# Editing a nanobody against transcription elongation factor GreA

The target is GreA from Deinococci, a bacterial transcription elongation factor. The binder is a 121-residue nanobody, numbered sequentially along its chain.

Target sequence: MPKEPVKMTARGLEKLKEELRYLKEEKRQELADYMGAALADGDLRESAAYDEARLLQSANEARIADLEELLHRAVVVENDGADAGVARLGASLTLAGEDGENLVFHLVGTHEADILEGRVSDESPLGQNLLGKRVGDQVVVTSPNGASSVFQVVNVSFE

Starting nanobody: QVQLVESGGGLVQAGDSLRLSCAASGLPLKFYGVGWFRQAPGREREFVASISYNGDTSYGTDSVKGRFAISRDNAKNTMYLQMNSLKPEDTAVYYCAAGQSFRSEGEIDYWGQGTQVTVSS

Co-folded model of the target and the binder:
């Protein structure tokens, strides 16, 4: 059975492609060089460094395989200007709280999500809450500890 | 074995600067994304800044962005957080962290022990 297409932004696709290139064309050789240097050093640090490099190699090959599979399934969702004020995959939203602080979220595909950078999957609870919103709408944001705050959408834009 | 050790914390006055360092052993930082988190008493740990394998930086909030700068020196296997214009609300224990995937807190592989930063008014 062929697997379902994976929707993502053009930015996300390019970042995944560059990651794959780096892992295959640079990191693989850099790890081999690191291991070679570690074997030439006969102290305790050599043992720890070699063990870490072996773990990194295994993880690198696993990530390469995952990325190759993912990229075969990837479908870029492009924004053609229709409904330009409505949040959908590819949108950046600015939310204003009652205290005047702003939060910025970027709606992205699941495989390009980066919570620490504010890039939220459109399949996540927060992402689902942001979909369809426009300037003036309210959004309830629930923190990991269960506390909820109400924000107002003050900007929706597309990169 | 694998260790991340923070240093450079301390007691300072509002408006002062501090530079935090995170030295790694057994862990070649150039193969990782690295960053800083902080935790004030009674609060959840929060993301401060990160720098990816390709040098891209990210910052947790607007109040941190523009005042703090993350950098790293792969030759010294060390990462830094320059903190300028410190405010009392920056008071926290600061942790360095490393992960091959640095996109959420759950993907972080290694944590340091933490260094205290206290900013008095």
């Amino acid at each position: 059975m062929p697997k379902e297409p994976v929707k993502m932004t053009a930015r996300g696709l390019e970042k995944l492609k560059e990651e794959l290139r780096y892992l295959k064309e640079e990191k693989r050789q850099e790890l081999a060089d690191y291991m070679g240097a570690a074997l030439a050093d006969g102290d305790l640090r050599e043992s720890a460094a070699y063990d870490e490099a072996r773990l990194l190699q295994s993880a690198n090959e696993a990530r390469i395989a995952d990325l190759e599979e993912l990229l075969h399934r990837a479908v870029v969702v492009e924004n053609d200007g229709a409904d330009a004020g409505v949040a959908r995959l590819g949108a950046s939203l600015t939310l204003a709280g009652e205290d005047g602080e702003n939060l910025v979220f970027h709606l992205v595909g699941t495989h390009e999500a980066d919570i620490l950078e504010g890039r939220v999957s459109d399949e996540s609870p927060l992402g689902q809450n942001l979909l369809g919103k426009r300037v003036g709408d309210q959004v309830v944001v629930t923190s990991p500890n269960g506390a909820s705050s109400v924000f107002q959408v003050v900007n929706v834009s597309f990169e | 074995q694998v260790q991340l050790v923070e240093s450079g914390g301390g007691l300072v006055q509002a408006g002062d600067s501090l530079r935090l360092s995170c030295a790694a052993s057994g862990l070649p930082l150039k193969f990782y994304g690295v960053g800083w988190f902080r935790q004030a008493p009674g609060r959840e740990r929060e993301f401060v800044a990160s720098i990816s394998y390709n040098g891209d930086t990210s910052y947790g909030t607007d109040s941190v962005k523009g005042r703090f700068a993350i950098s790293r020196d792969n030759a010294k296997n060390t990462m830094y957080l320059q903190m300028n214009s410190l405010k009392p609300e920056d008071t926290a224990v600061y942790y360095c962290a490393a992960g091959q995937s640095f996109r959420s807190e759950g993907e972080i592989d290694y944590w340091g022990q933490g260094t205290q930063v206290t900013v008095s008014s």

The site on GreA has a helical face, including Lys15, Tyr22, Lys27, Tyr34, Glu52 and Leu56, and a loop region, including Asp114 to Glu117 and Asn145. The nanobody's CDR1 and CDR2 lie mainly against the helices, while CDR3 and some framework residues meet the loops. Every structure and binding effect here is computed from modelled interfaces, and none is measured.

Each trial edits the running best, which is at first the starting nanobody.

1. All told, the Pro28Ala + Lys30Arg + Arg103Lys variant is predicted to bind more strongly. In CDR1, Ala28 still rests on the target's Tyr34 and adds a backbone hydrogen bond to its Glu52, plausibly because alanine has the amide hydrogen that proline lacks. Arg30 only grazes the target. In CDR3, Lys103 keeps arginine's packing on GreA's Asp114 and backbone bonds to Ile115 and Leu116, still near the like-charged Arg63. Although the binder's Tyr110 loses its bond to Glu52, all three edits carry forward.

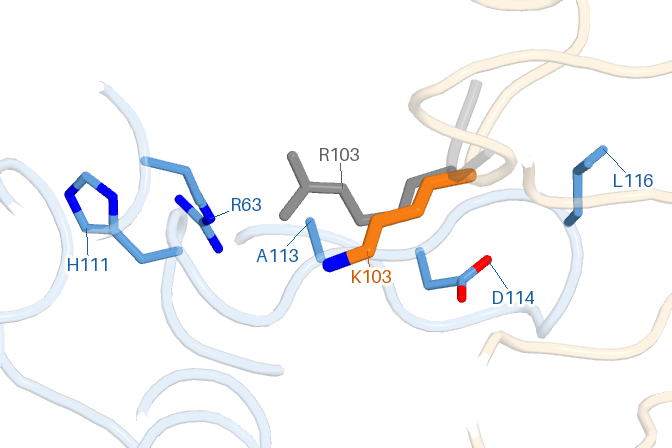
Arg103Lys near the target's Arg63, Asp114 and Leu116, with the old side chain gray, the new one orange and target residues blue. The close-ups each come from a single predicted structure, whose polar contacts are dashed; the description keeps to bonds found in a majority of the models.

2. Predicted affinity after Phe31Leu + Lys103Ser + Glu105Ile + Asp109Glu stands far below that of the running best. No reliable pose emerges, so the new contacts are unknown. The binder's Phe31 had nestled among the target's Glu30, Leu31, Tyr34 and Leu56, and Lys103 had held the loop. Shrinking either could be costly, but the trial cannot separate the edits.

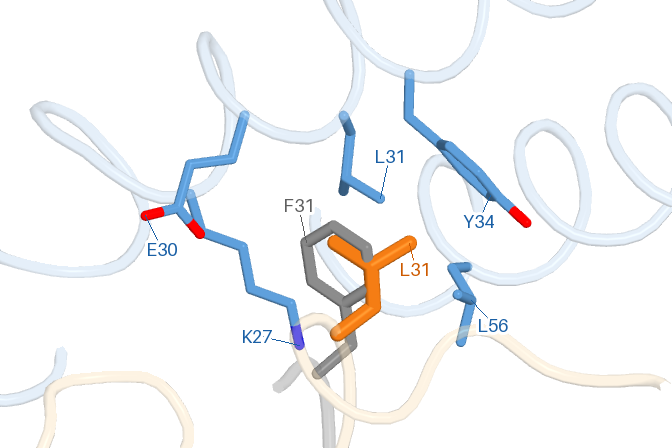
Phe31Leu beside the target's Lys27, Glu30, Leu31, Tyr34 and Leu56.

3. For the Leu27Gln + Phe31Ser + Tyr53Ser + Phe102Leu variant, predicted binding deteriorates sharply, and the model finds no dependable placement. The binder gives up aromatic rings at 31, on the helical face; at 53, against GreA's Glu19 and Tyr22; and at 102, on its Leu116. That much lost packing may explain the result.

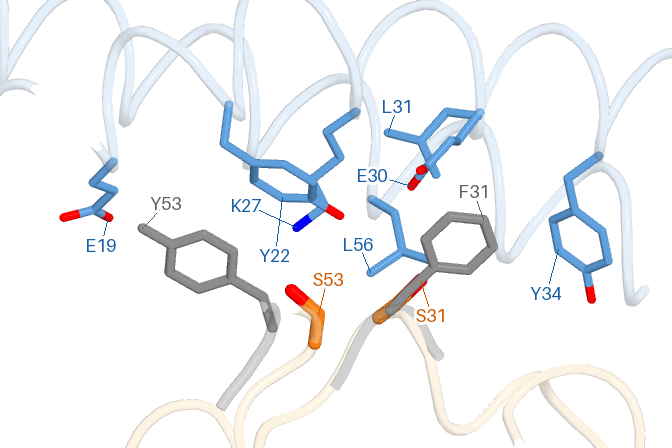
Phe31Ser and Tyr53Ser, laid onto the earlier design's pose, near the target's Glu19, Tyr22, Leu31 and Tyr34.

4. For Tyr53Gly + Ser58Gly + Phe102Met + Asp109Glu, we'd expect binding to be stronger than the running best's. In CDR2, Gly53 trades ring packing for a backbone hydrogen bond to the target's Tyr22, and the binder's Phe31 gains packing and a backbone bond with GreA's Lys27. Gly58 and Met102 touch the target loop more lightly than their predecessors, and Glu109 makes no lasting contact. Removing bulk may let the nanobody settle closer to the helix. All four edits carry forward.

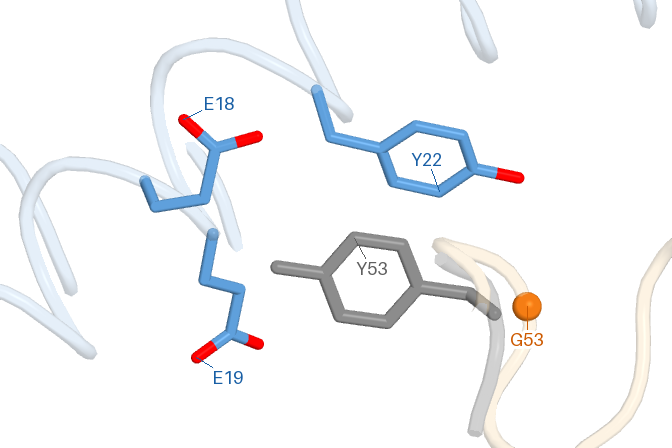
Tyr53Gly beside the target's Glu18, Glu19 and Tyr22.

5. Set against the running best, Ala28Lys + Tyr32His + Asn54Leu + Asp56Gln is predicted to be worse. The binder's residues 28 and 32 lose their hydrogen bonds to the target's Glu52, and neutral Gln56 cannot keep aspartate's salt bridge to its Lys15. Phe31 also lets go of GreA's Lys27. Leu54 adds packing on the target's Glu19, apparently too little to compensate.

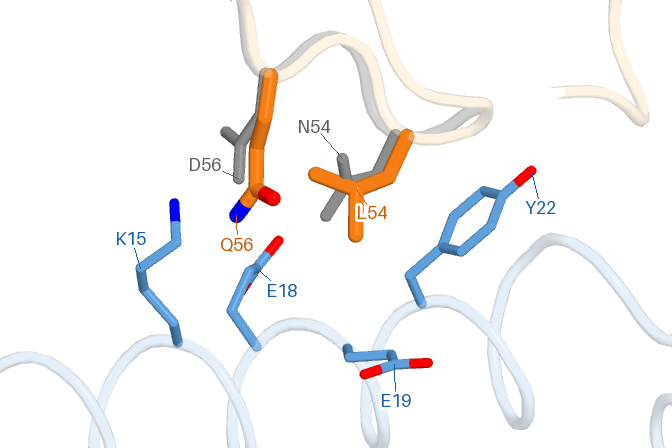
Asn54Leu and Asp56Gln near the target's Lys15, Glu19 and Tyr22.

6. Against the target, the modelled Leu27Phe + Met102Tyr variant performs far worse than the running best. Both new rings merely brush GreA, as the old side chains did, but the binder's Lys103 loses its backbone bonds to the target's Ile115 and Leu116. A shift in CDR3 is a plausible cause, showing how damage can appear outside the edited residues.

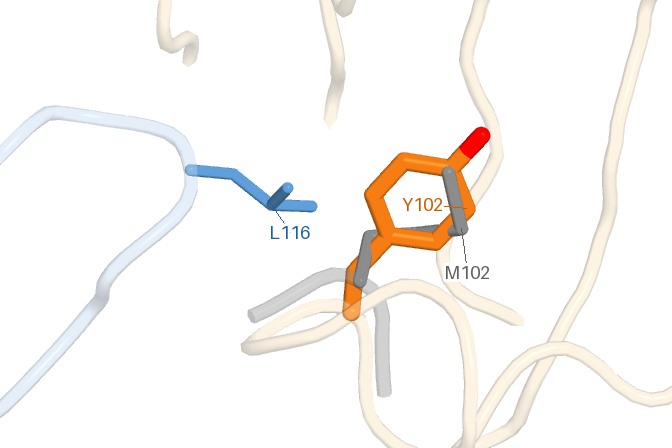
Met102Tyr beside the target's Leu116.

7. Overall, Leu27Phe + Tyr32His + Tyr59Val + Lys103Asp is predicted to bind much more weakly. Asp103 brings a negative charge close to the target's Asp114, and the backbone pairing with that loop disappears, as repulsion would suggest. His32 again lacks tyrosine's bond to GreA's Glu52. Val59 retains the backbone bond to the target's Glu117, and Phe27 stays peripheral.

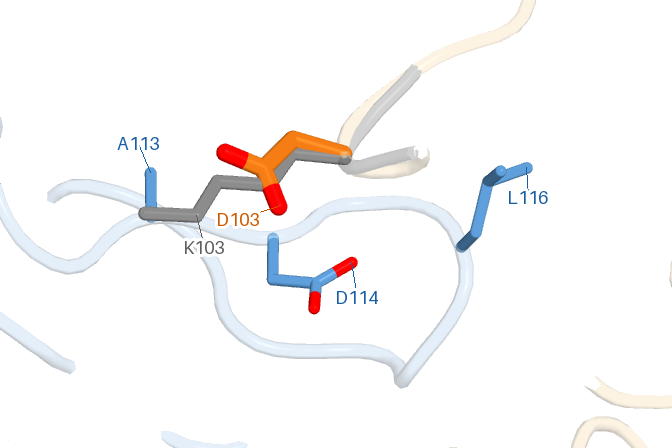
Lys103Asp near the target's Ala113, Asp114 and Leu116.

8. Computed affinity after Ala28Phe + Arg30Met + Gln100Met falls below the running best's. Phe28 still packs on the target's Tyr34 but, like lysine before it, loses the backbone bond to Glu52, so a large side chain may fit poorly here. Met30 gains packing on GreA's Glu30, and Met100 lies on its Leu56 as glutamine did.

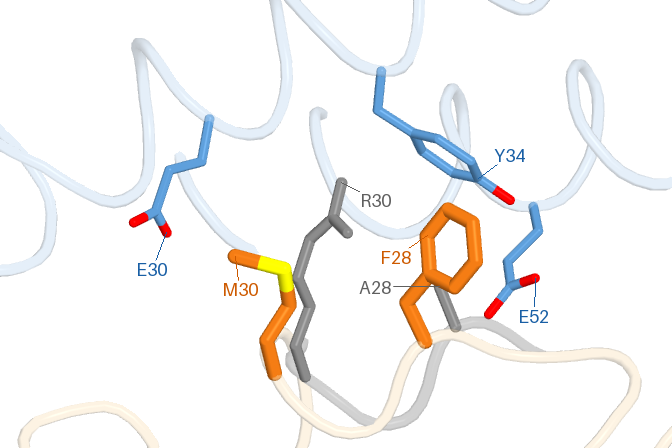
Ala28Phe and Arg30Met near the target's Glu30, Tyr34 and Glu52.

9. With Leu27Tyr + Ala28Gly + Lys103His, predicted binding persists essentially unchanged. Gly28 gives up alanine's contacts, while Tyr27 packs on the target's Ala49 and Glu52. His103 preserves the backbone pairing, adds a hydrogen bond to GreA's Asp114 and no longer sets a like charge near its Arg63. Gains and losses may cancel, and the running best stays.

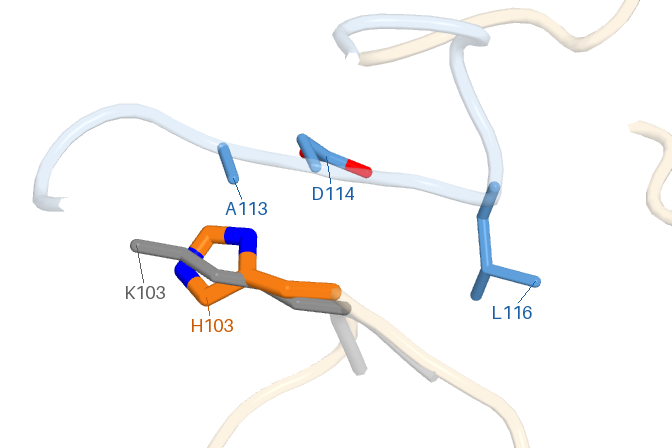
Lys103His near the target's Ala113, Asp114 and Leu116.

10. For Leu27Phe + Tyr59Phe + Met102Phe + Glu105Asp, we'd expect binding on par with the running best's. Phe102 restores packing on the target's Leu116, Phe59 keeps the backbone bond to its Glu117, and the binder's residues 27 and 105 remain marginal. Tolerance of Phe27 here casts suspicion on Tyr102 in trial 6, though that edit is not tested alone. Nothing carries forward.

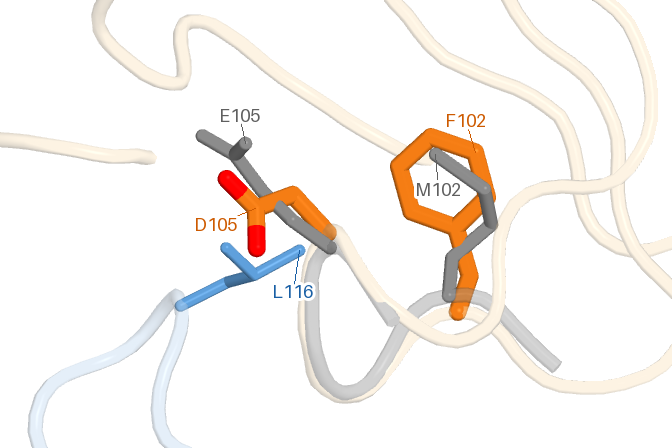
Met102Phe and Glu105Asp near the target's Leu116.

11. The prediction puts Gly53Tyr + Lys103Phe far behind the running best. Tyr53 hydrogen-bonds to the target's Glu19 and packs on its Tyr22 and Leu23, but glycine's backbone bond is gone, as is Phe31's hold on GreA's Lys27. Phe103 keeps the backbone pairing while placing a nonpolar ring against the acidic Asp114. Either edit could be responsible, and added packing evidently does not guarantee a better prediction.

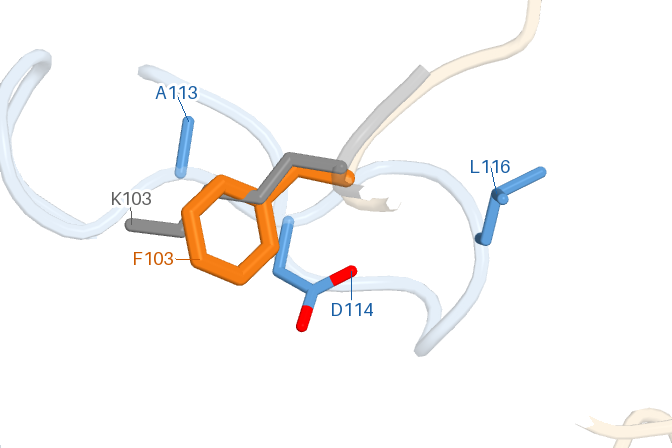
Lys103Phe near the target's Ala113, Asp114 and Leu116.

12. On GreA, Leu27Lys + Arg30Trp + Tyr59Lys + Glu105Phe is expected to perform far worse than the running best, and no trustworthy complex is found. The binder's residues 27, 30 and 105 had only skimmed the target, and 59 had bonded through its backbone. Those contacts do not explain so large a loss, though the changes in bulk and charge might disturb the binder's loops.

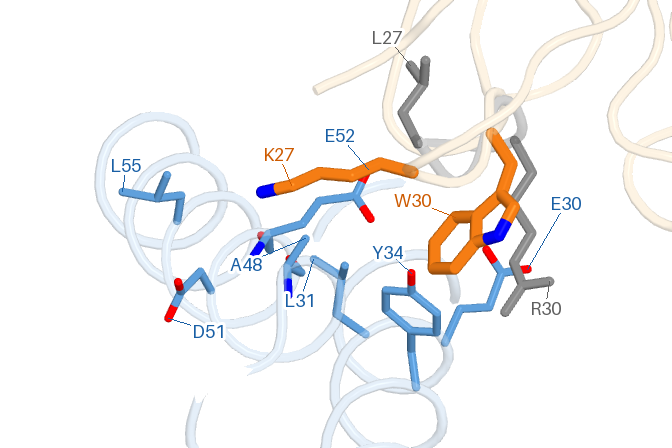
Arg30Trp and Leu27Lys, laid onto the earlier design's pose, near the target's Glu30, Tyr34 and Glu52.

13. Taken together, Leu27Phe + Asp56Glu + Thr57Tyr leaves predicted binding about the same. Glu56 maintains the salt bridge to the target's Lys15, suggesting that charge matters more than length there. Tyr57 drops threonine's faint touch on GreA's Glu117, and Phe27 again only brushes its Glu52. The running best is retained.

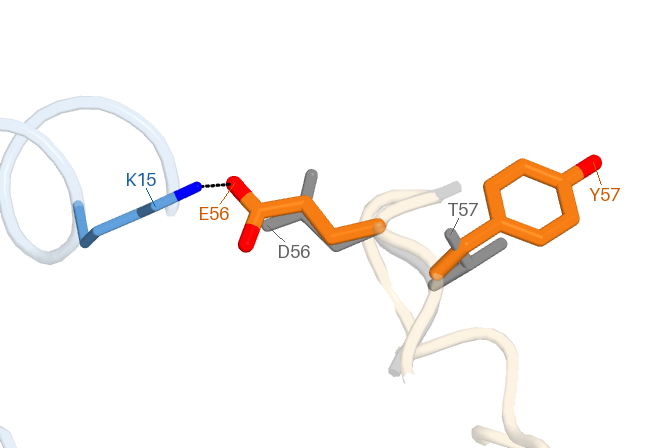
Asp56Glu and Thr57Tyr, with the target's Lys15.

14. Modelled affinity after Leu27Ile + Phe31Trp + Tyr59Ala + Glu105Leu stands below that of the running best. Trp31 packs on the same target residues as phenylalanine but loses the backbone bond to GreA's Lys27, and the binder's Ala28 slips off Tyr34. The larger ring may displace CDR1. Ile27 gains packing on the target's Glu52, while the contacts at 59 and 105 are unchanged.

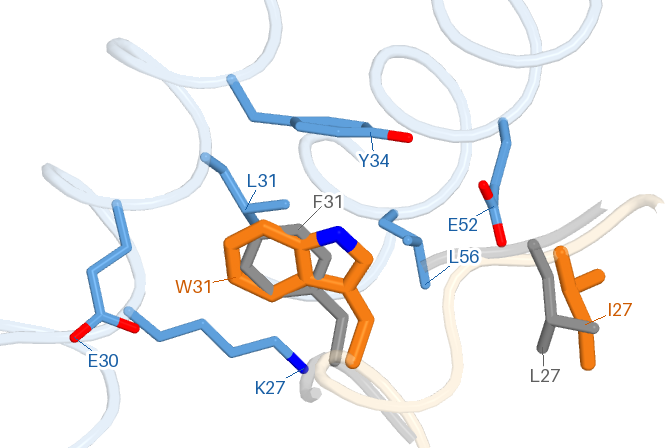
Phe31Trp and Leu27Ile near the target's Lys27, Leu31, Tyr34, Glu52 and Leu56.

15. For Leu27Lys + Phe31Tyr + Asn54Trp + Gln100Ile, predicted binding weakens greatly, leaving no convincing pose to inspect. A hydroxyl at 31 might suit the target's Leu31 and Leu56 poorly, and tryptophan might crowd its Tyr22, where Asn54 had packed. Lysine at binder position 27 also appears in trial 12, so the cause remains open.

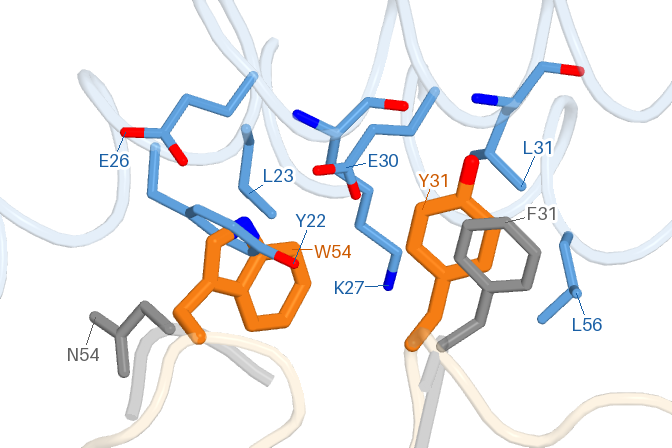
Phe31Tyr and Asn54Trp, laid onto the earlier design's pose, near the target's Tyr22, Lys27, Leu31 and Leu56.

16. For Gly33Val + Thr57Ile, we'd expect binding to be stronger than the running best's. Neither new residue touches the target consistently, and Thr57 had only grazed GreA's Glu117, so contacts do not explain the gain. These β-branched, nonpolar side chains might steady CDR1 and CDR2 from within. Both edits carry forward.

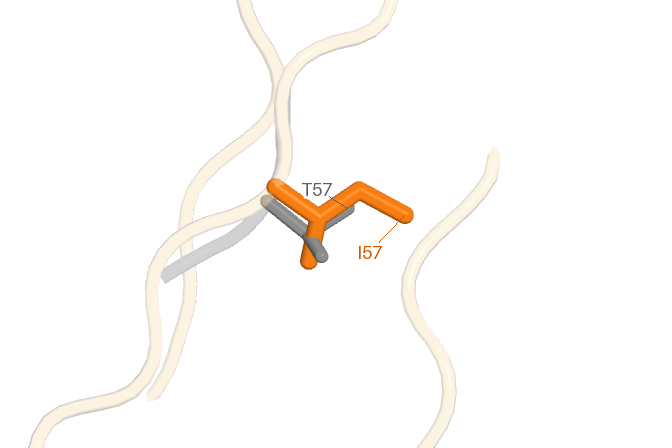
Thr57Ile, with no target residue close enough to be drawn.

The best design overall combines the edits of trials 1, 4 and 16: Pro28Ala + Lys30Arg + Gly33Val + Tyr53Gly + Thr57Ile + Ser58Gly + Phe102Met + Arg103Lys + Asp109Glu. It is predicted to bind far better than the starting nanobody, with a confidently modelled interface.

Final nanobody: QVQLVESGGGLVQAGDSLRLSCAASGLALRFYVVGWFRQAPGREREFVASISGNGDIGYGTDSVKGRFAISRDNAKNTMYLQMNSLKPEDTAVYYCAAGQSMKSEGEIEYWGQGTQVTVSS

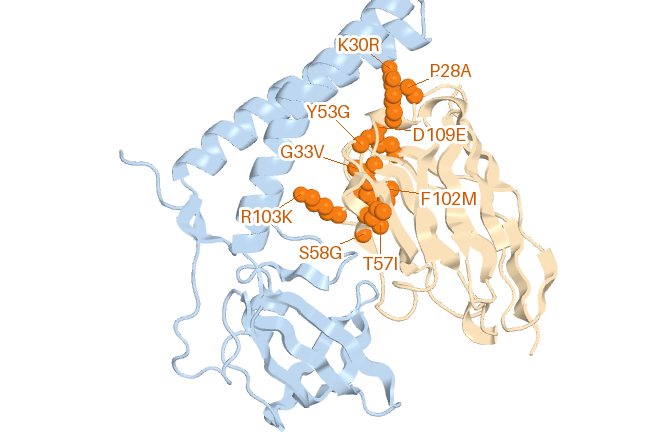
The whole final complex, with the target pale blue, the binder pale orange and side chains that differ from the start as orange spheres.

On GreA's helical face, the predictions favor phenylalanine at binder position 31, set among the target's Lys27, Glu30, Leu31, Tyr34 and Leu56. Every variant replacing it fares worse, although always alongside other edits. They also favor a small residue at 28 and tyrosine at 32, with Ala28 and Tyr32 bonding to the target's Glu52. In CDR2, they favor glycine at 53 beside GreA's Tyr22 and an acidic side chain at 56 facing its Lys15. The binder's Asn54 and Gln100 add packing on the target's Tyr22 and Leu56, respectively.

At the target loop, the predictions favor preserving the backbone pairing of binder residue 103 with Ile115 and Leu116, using lysine or histidine there and methionine or phenylalanine at 102. The unedited framework contributes Phe37 and Phe47 against GreA's Leu116, and Glu44 bonded to its Asn145. Away from direct contact, the binder's Val33 and Ile57 are favored as a pair. With the caution that edits come in groups, the predictions argue against bulk at 28 or 53, histidine at 32, loss of the charge at 56, tyrosine at 102, and an acidic residue at 103 next to the target's Asp114.